Engineer: The target is the translation elongation factor IF5A C-terminal domain-containing protein from Carya illinoinensis, possibly just one domain of it: MDQVPHVSRTGDQLIDISEDGFVSLLMDNGDTKDDLRLPTDDNLLGKIKDGFGEGKDLVLSVMSAMWEERICALKDIGPKN

The starting nanobody, numbered sequentially like the target, is: QVQLQESGGGLVQPGSSLRLSCAASGFEIEDYYNHWVRQAPGKGPEWVSIITARRGNENYATSVKGRFSISRDNPSKTLYLQMNSLRPEDSAVYYCARDKHPYDDRRRSSSEKYRGQGTQVTVSS

This is the structural model for those sequences.
Amino acid sequence: MDQVPHVSRTGDQLIDISEDGFVSLLMDNGDTKDDLRLPTDDNLLGKIKDGFGEGKDLVLSVMSAMWEERICALKDIGPKN
Amino acid sequence: QVQLQESGGGLVQPGSSLRLSCAASGFEIEDYYNHWVRQAPGKGPEWVSIITARRGNENYATSVKGRFSISRDNPSKTLYLQMNSLRPEDSAVYYCARDKHPYDDRRRSSSEKYRGQGTQVTVSS
């Protein structure tokens, strides 16, 4: 029998981009998630880098399906902090 | 050896300001993410603020945003928390904490976090 794949999405605050192309995402409890790479989509990548470089508050959508996680969208762009 | 020492707490009235200091030894503070965390009596720890390695990007818990400011002075190895417009709800023991090095660790590890003994902040009329 076929089953619908389980997919989940979370929104997390972008706080840092490392020199080797990884992001650091901040959760409400202060834990950081540091194991995701920048997306390969040029448009999404550009929006993330531009917003981060301008000091804007970015919320990134993280899609989790099966054993794979990736940044799939820029969910929110807030005012400069 | 890695050590962190918090200071600057005290008893103040609502609306007052305090500046907390965290003296670090045994490491360069600009190489790590550094946090402030607080714990009120009978409650679990509450994350307050972070300053990131190198770039020094700052983020805050919603409850303190606009009132608190994290900063550091790398030559003196000191982390600061400026607390303005203090409220009774801000009363807690405040700890500074060094997180893991962000670029080389792809997993969380609380065993790699260091923090000091804390400094008491009491806001009471």

Analyst: Every structure and binding outcome here comes from prediction, not measurement.

Engineer: What does I50→P do in the binder's CDR2?

Analyst: Predicted affinity is far lower. I50 rests against target L26, and the proline variant has no reliable placement. Proline may both remove that hydrophobic contact and distort the backbone.

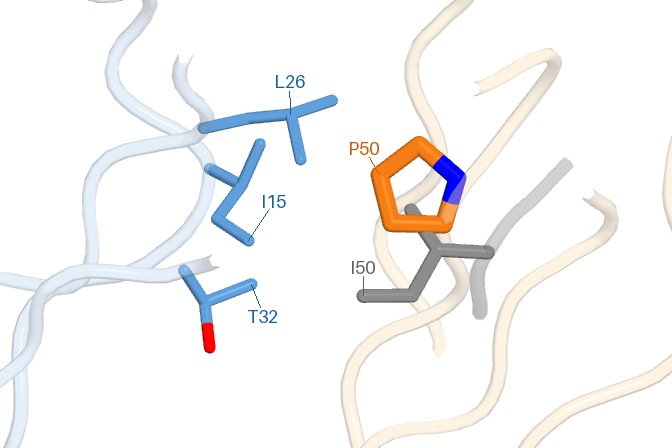
I50→P, old side chain gray and new orange, with target I15, L26 and T32 in blue. These views use one predicted model apiece and draw its polar contacts as dashes; the text goes by what most predictions agree on, which may be fewer bonds.

Engineer: And R106→N, in CDR3?

Analyst: Predicted affinity is about the same. Arginine pairs with target D20 and touches F22 and D35, while asparagine holds nothing steadily, so those contacts seem dispensable here. The starting design remains the baseline.

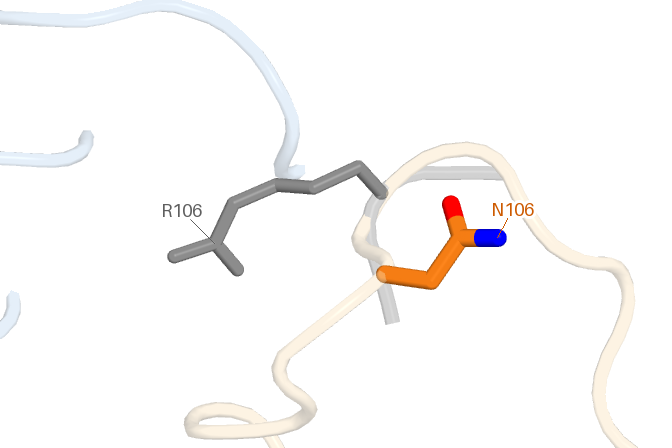
R106→N, with the old binder overlaid on the new pose.

Engineer: What about N59→E + R106→Y + K113→N?

Analyst: That step lowers predicted affinity. It alters the binder's contacts with target L26, D20 and D31, respectively, and no dependable pose emerges. A more negative binder may suit this acidic surface poorly, but no edit is isolated.

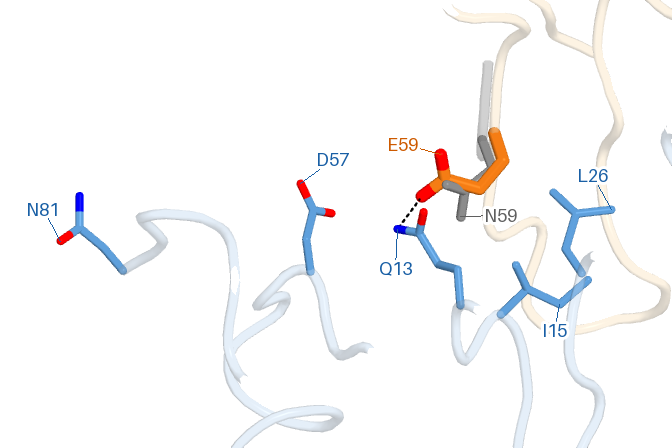
N59→E beside target Q13, I15 and L26.

Engineer: How does E58→I fare in CDR2?

Analyst: Much lower predicted affinity follows. Binder E58 only grazes target N81, yet the variant cannot be placed with confidence. The contacts don't explain this.

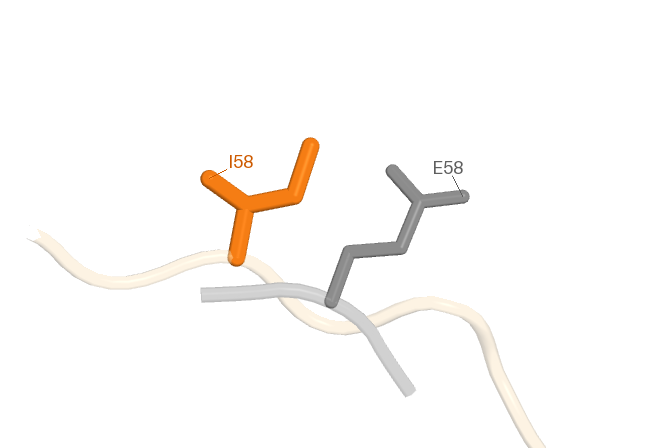
The binder's E58→I edit.

Engineer: What happens with Y33→H, in CDR1?

Analyst: Predicted affinity is higher, and this becomes the baseline. Tyrosine hydrogen-bonds to target D16 and S24; histidine bonds to D34 instead, still touching T32. Binder P102 and R108 also settle against target D34, which loses its salt bridge to binder K100. The smaller polar ring may let CDR3 fit better.

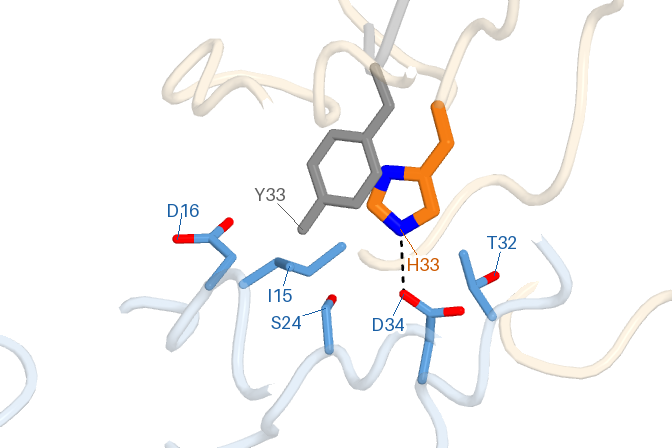
Y33→H among target D16, S24, T32 and D34.

Engineer: From there, R54→K + N59→D + R108→S?

Analyst: Predicted affinity holds level, so the baseline stays. Binder positions 54 and 108 lose salt bridges to target E19 and D20, while D59 keeps touching target L26 and bonds to Q13. Binder R106 takes over target D20 and F22, perhaps compensating.

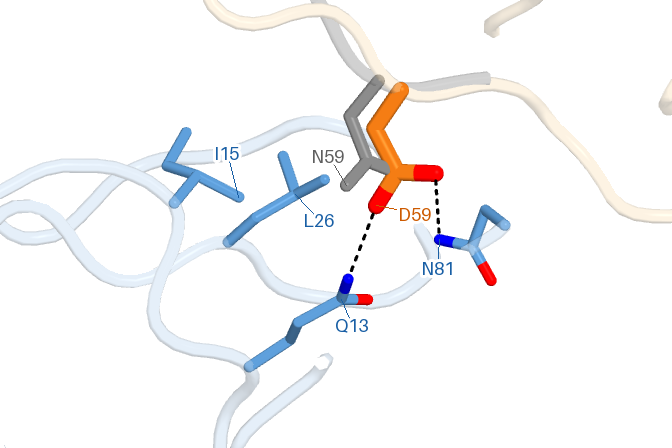
N59→D near target Q13, I15 and L26.

Engineer: And R108→N alone?

Analyst: There is little change in predicted affinity. Asparagine gives up arginine's contacts with target D20, F22, D34 and D35. However, binder R106 again fills in, and K100 regains target D34, suggesting that this loop's basic residues can cover for one another.

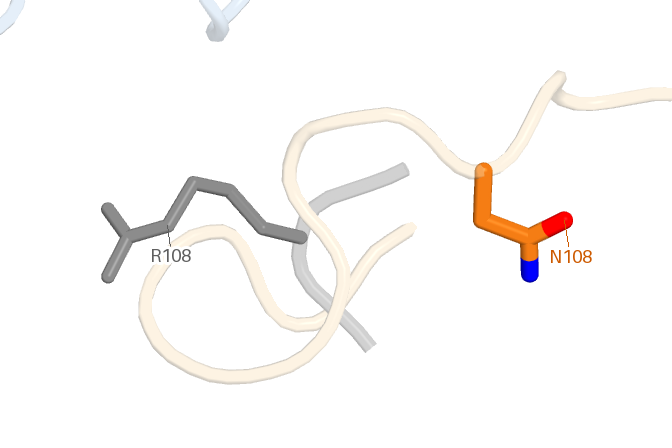
R108→N, with the old binder superposed on the new pose.

Engineer: What comes of H33→S + R55→M + Y103→N?

Analyst: Predicted affinity ends up far lower, with no trustworthy pose. In the baseline, H33 bonds to target D34, while binder R55 and Y103 both engage target D16. Disturbing several partners of these carboxylates at once may be too much, though their shares cannot be separated.

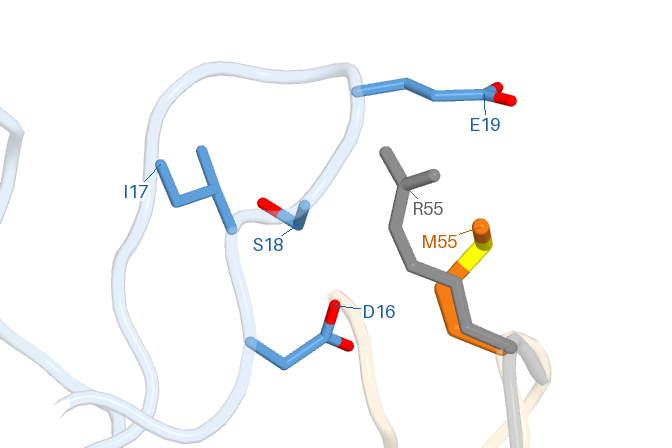
R55→M overlaid on the earlier pose, with target D16, I17, S18 and E19.

Engineer: How about R108→Y?

Analyst: It leaves predicted affinity essentially unchanged. The aromatic ring finds no lasting partner, and binder R106 once more takes up target D20 and F22.

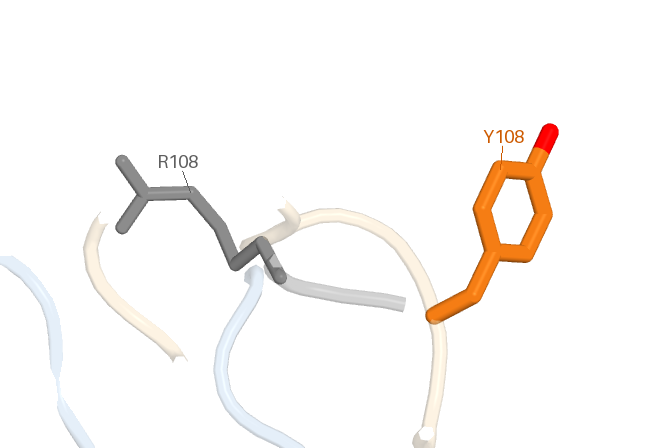
R108→Y, with the old binder laid over the new pose.

Engineer: And R54→H, in CDR2?

Analyst: Predicted affinity is similar, and the edit is not kept. The salt bridge to target E19 disappears without replacement, so it probably contributes little.

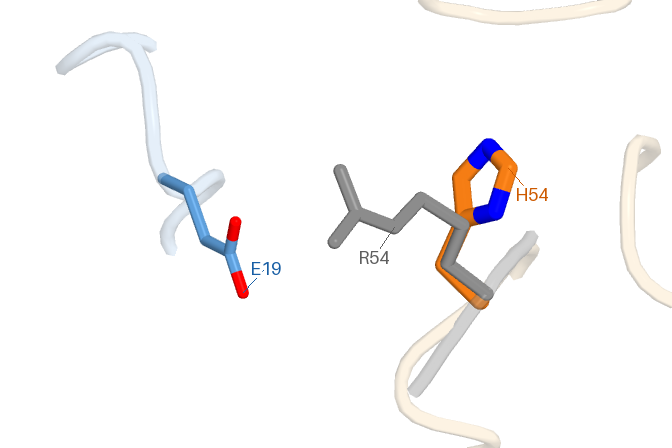
R54→H beside target E19.

Engineer: Next door, what does R55→H do?

Analyst: It gives higher predicted affinity and joins H33 in the baseline. Arginine forms a salt bridge with target D16 and bonds to the I17 backbone. Histidine lies against D16 and hydrogen-bonds to both it and E19, while binder Y103 switches from target D16 to E19. A compact hydrogen-bonding ring may fit this acidic patch better than a long, flexible cation.

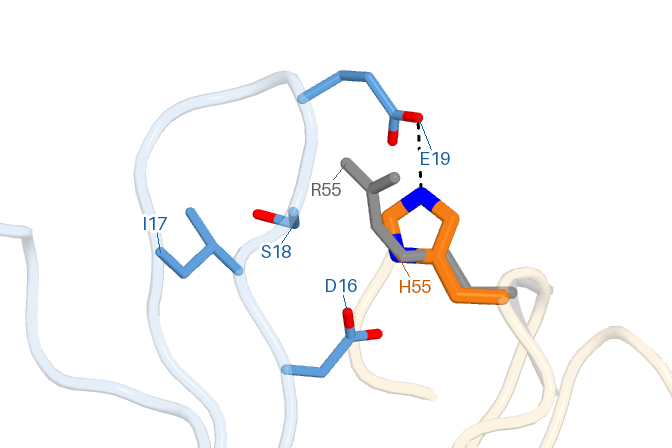
R55→H with target D16, I17, S18 and E19.

Engineer: What about H33→N + I50→K + P102→I?

Analyst: Predicted affinity is much lower, and the binder's placement is uncertain. Binder H33 and P102 normally meet target D34, and I50 meets target L26. Putting a charge against that leucine is a plausible cost, though the other edits may matter too.

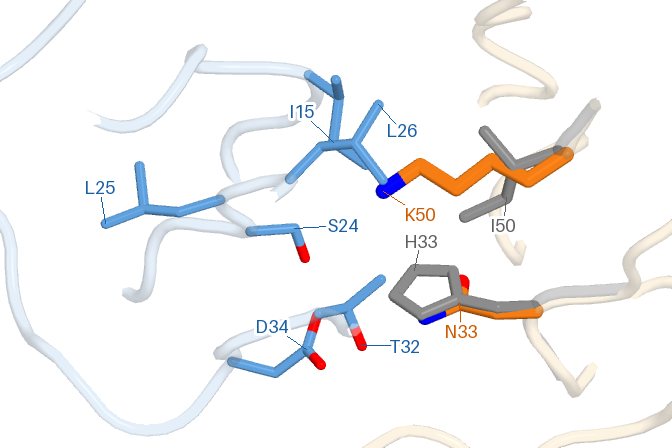
I50→K and H33→N overlaid on the earlier pose, near target L26, T32 and D34.

Engineer: And I50→L + Y103→F + R108→G?

Analyst: This step comes out lower in predicted affinity. Leucine touches target I15 instead of L26. Phenylalanine, lacking the hydroxyl, loses target E19 and S18, and glycine drops arginine's contacts. Binder D105 also bonds to the backbone of target D34, bringing two negative charges close. Any of these could contribute.

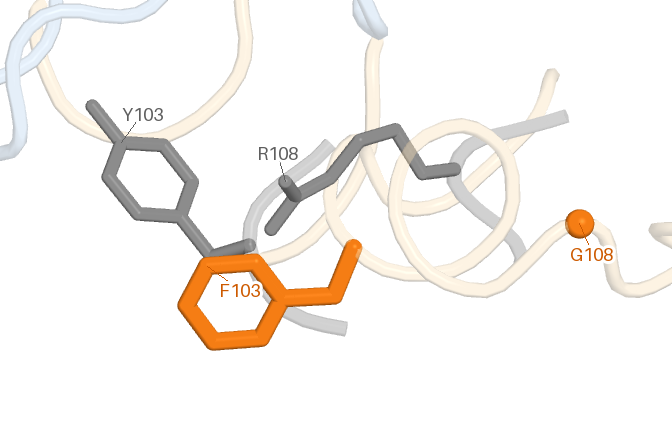
R108→G and Y103→F, with the old binder overlaid on the new pose.

Engineer: How does H33→Y + H55→R + K100→E compare?

Analyst: Its predicted affinity is lower than the baseline's. The pose shifts, the restored tyrosine and arginine both engage target D16, and glutamate loses lysine's bond to the target T32 backbone. Undoing two favorable edits could account for the result, so the effect of K100→E is unclear.

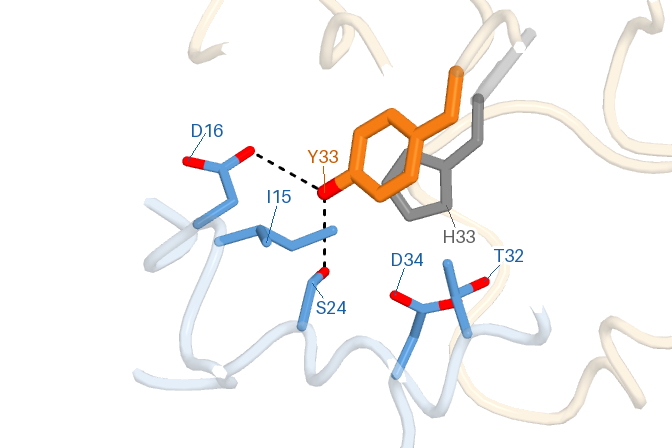
H33→Y among target I15, D16, S24 and T32.

Engineer: What of N34→L, in the binder's CDR1?

Analyst: Predicted affinity barely moves. Neither side chain makes a lasting contact with the target, and the baseline stands.

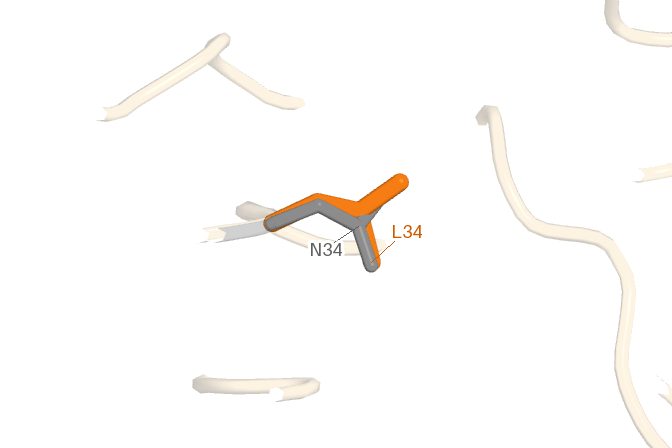
The binder's N34→L edit.

Engineer: And H33→Y + K100→E + E112→M?

Analyst: Together they lower predicted affinity. Methionine gains a contact with target G30, but the pose shifts, tyrosine bonds to target S24 instead of D34, and glutamate again loses the T32 backbone. Binder H55 stays but lets go of target E19. This fits a preference for histidine at binder position 33, without isolating it.

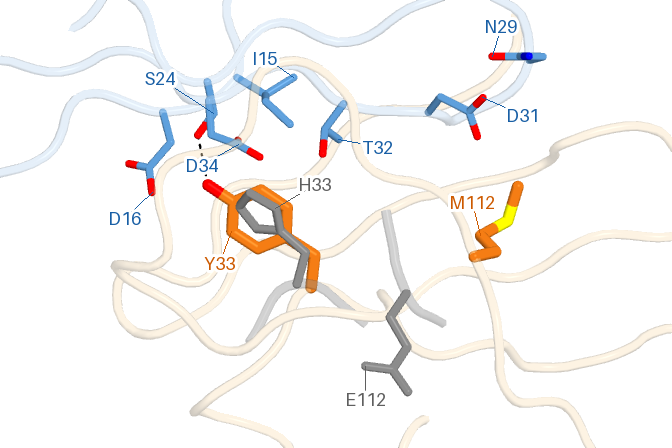
H33→Y and E112→M, with target S24, N29, D31, T32 and D34.

Engineer: What does E30→D do in CDR1?

Analyst: It makes no appreciable difference to predicted affinity. The side chain shortens and keeps its charge, and neither version steadily engages the target.

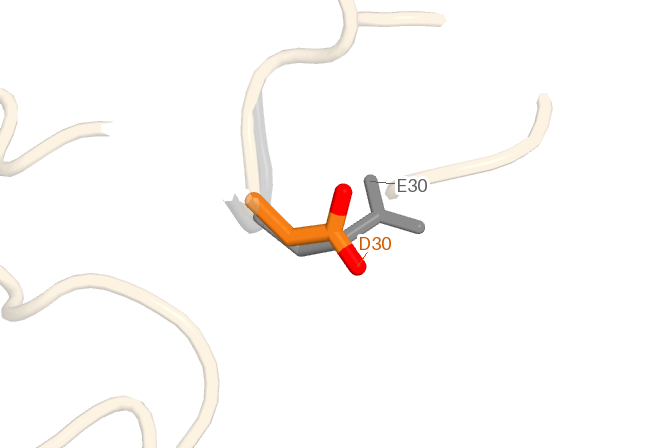
The binder's E30→D edit.

Engineer: And N57→V, in CDR2?

Analyst: Predicted affinity is lower. Asparagine hydrogen-bonds to target D16 and the I15 backbone, whereas valine's nonpolar side chain only brushes them. Binder Y103 also loses its bond to target E19. The amide's hydrogen bonds therefore appear to matter.

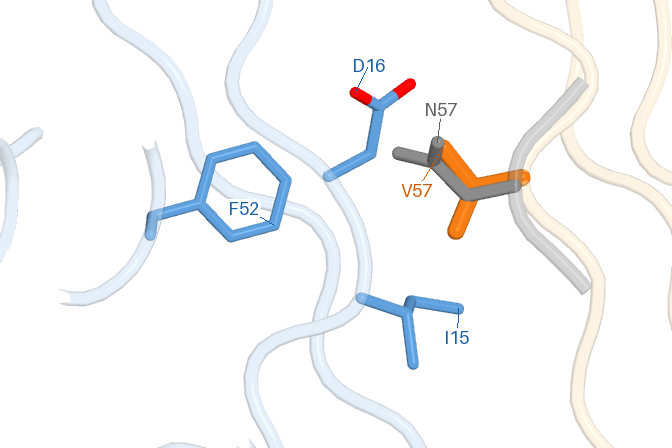
N57→V near target I15, D16 and F52.

Engineer: What happens with D99→N + Y103→N + S109→V, in CDR3?

Analyst: Predicted affinity is higher, and all three edits enter the baseline. N99 hydrogen-bonds to target T32, which aspartate hardly reaches. N103 gives up target S18 and E19, and V109 trades a bond to target D35 for packing against M27 and D31. The pose shifts, with binder K65 pairing with target D57 and binder R106 replacing R108 at target D20.

Removing a negative charge and adding a hydrophobic contact may both help, but no edit can be credited alone. Y103→N also appears in an earlier step with far lower predicted affinity, so the surrounding edits matter.

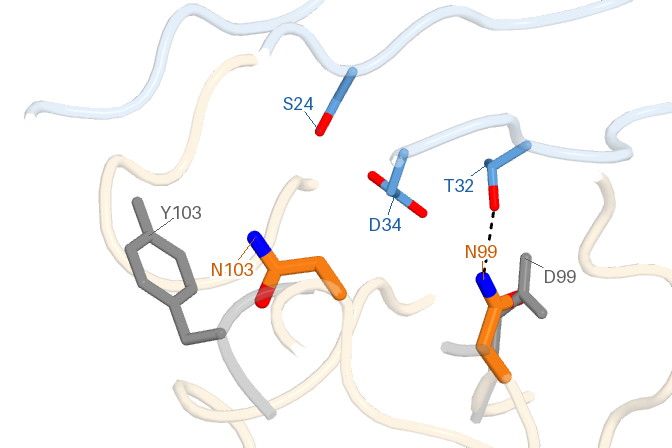
Y103→N and D99→N near target S24, T32 and D34, with the old binder overlaid on the new pose.

Engineer: Which design is best overall?

Analyst: The one carrying Y33→H + R55→H + D99→N + Y103→N + S109→V. Its predicted affinity is far higher than the starting design's, with moderate confidence in the modelled interface: QVQLQESGGGLVQPGSSLRLSCAASGFEIEDYHNHWVRQAPGKGPEWVSIITARHGNENYATSVKGRFSISRDNPSKTLYLQMNSLRPEDSAVYYCARNKHPNDDRRRVSSEKYRGQGTQVTVSS

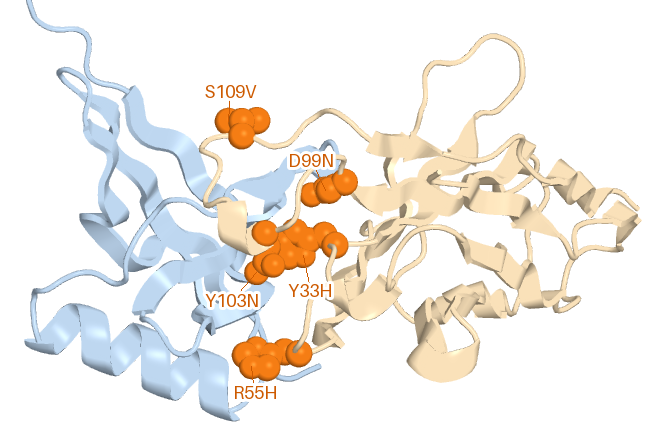
The final complex, target pale blue and binder pale orange, with side chains that differ from the start as orange spheres.

Engineer: What does this target want from a binder?

Analyst: The predictions favor a hydrophobic patch surrounded by compact hydrogen-bonding side chains. Binder W47, I50, T52 and N59 cover target I15 and L26. Histidines at binder positions 33 and 55 bond to target D34 and D16, and binder N57 holds target D16 and the I15 backbone. Single edits support all three of those polar choices.

In the best model, CDR3 makes backbone hydrogen bonds along target T32 to D35, with a neutral amide at binder position 99 and a small hydrophobic residue at 109, though these are supported only together with N103. Binder K65, R106 and R108 pair with target D57, D20 and E69, but individual arginines at 54, 106 and 108 look replaceable in earlier baselines.

The predictions disfavor proline at binder position 50, valine at 57 and, for unclear reasons, isoleucine at 58. Lysine at 50 and glutamate at 59 or 100 also look worth avoiding, although that evidence comes only from combined edits.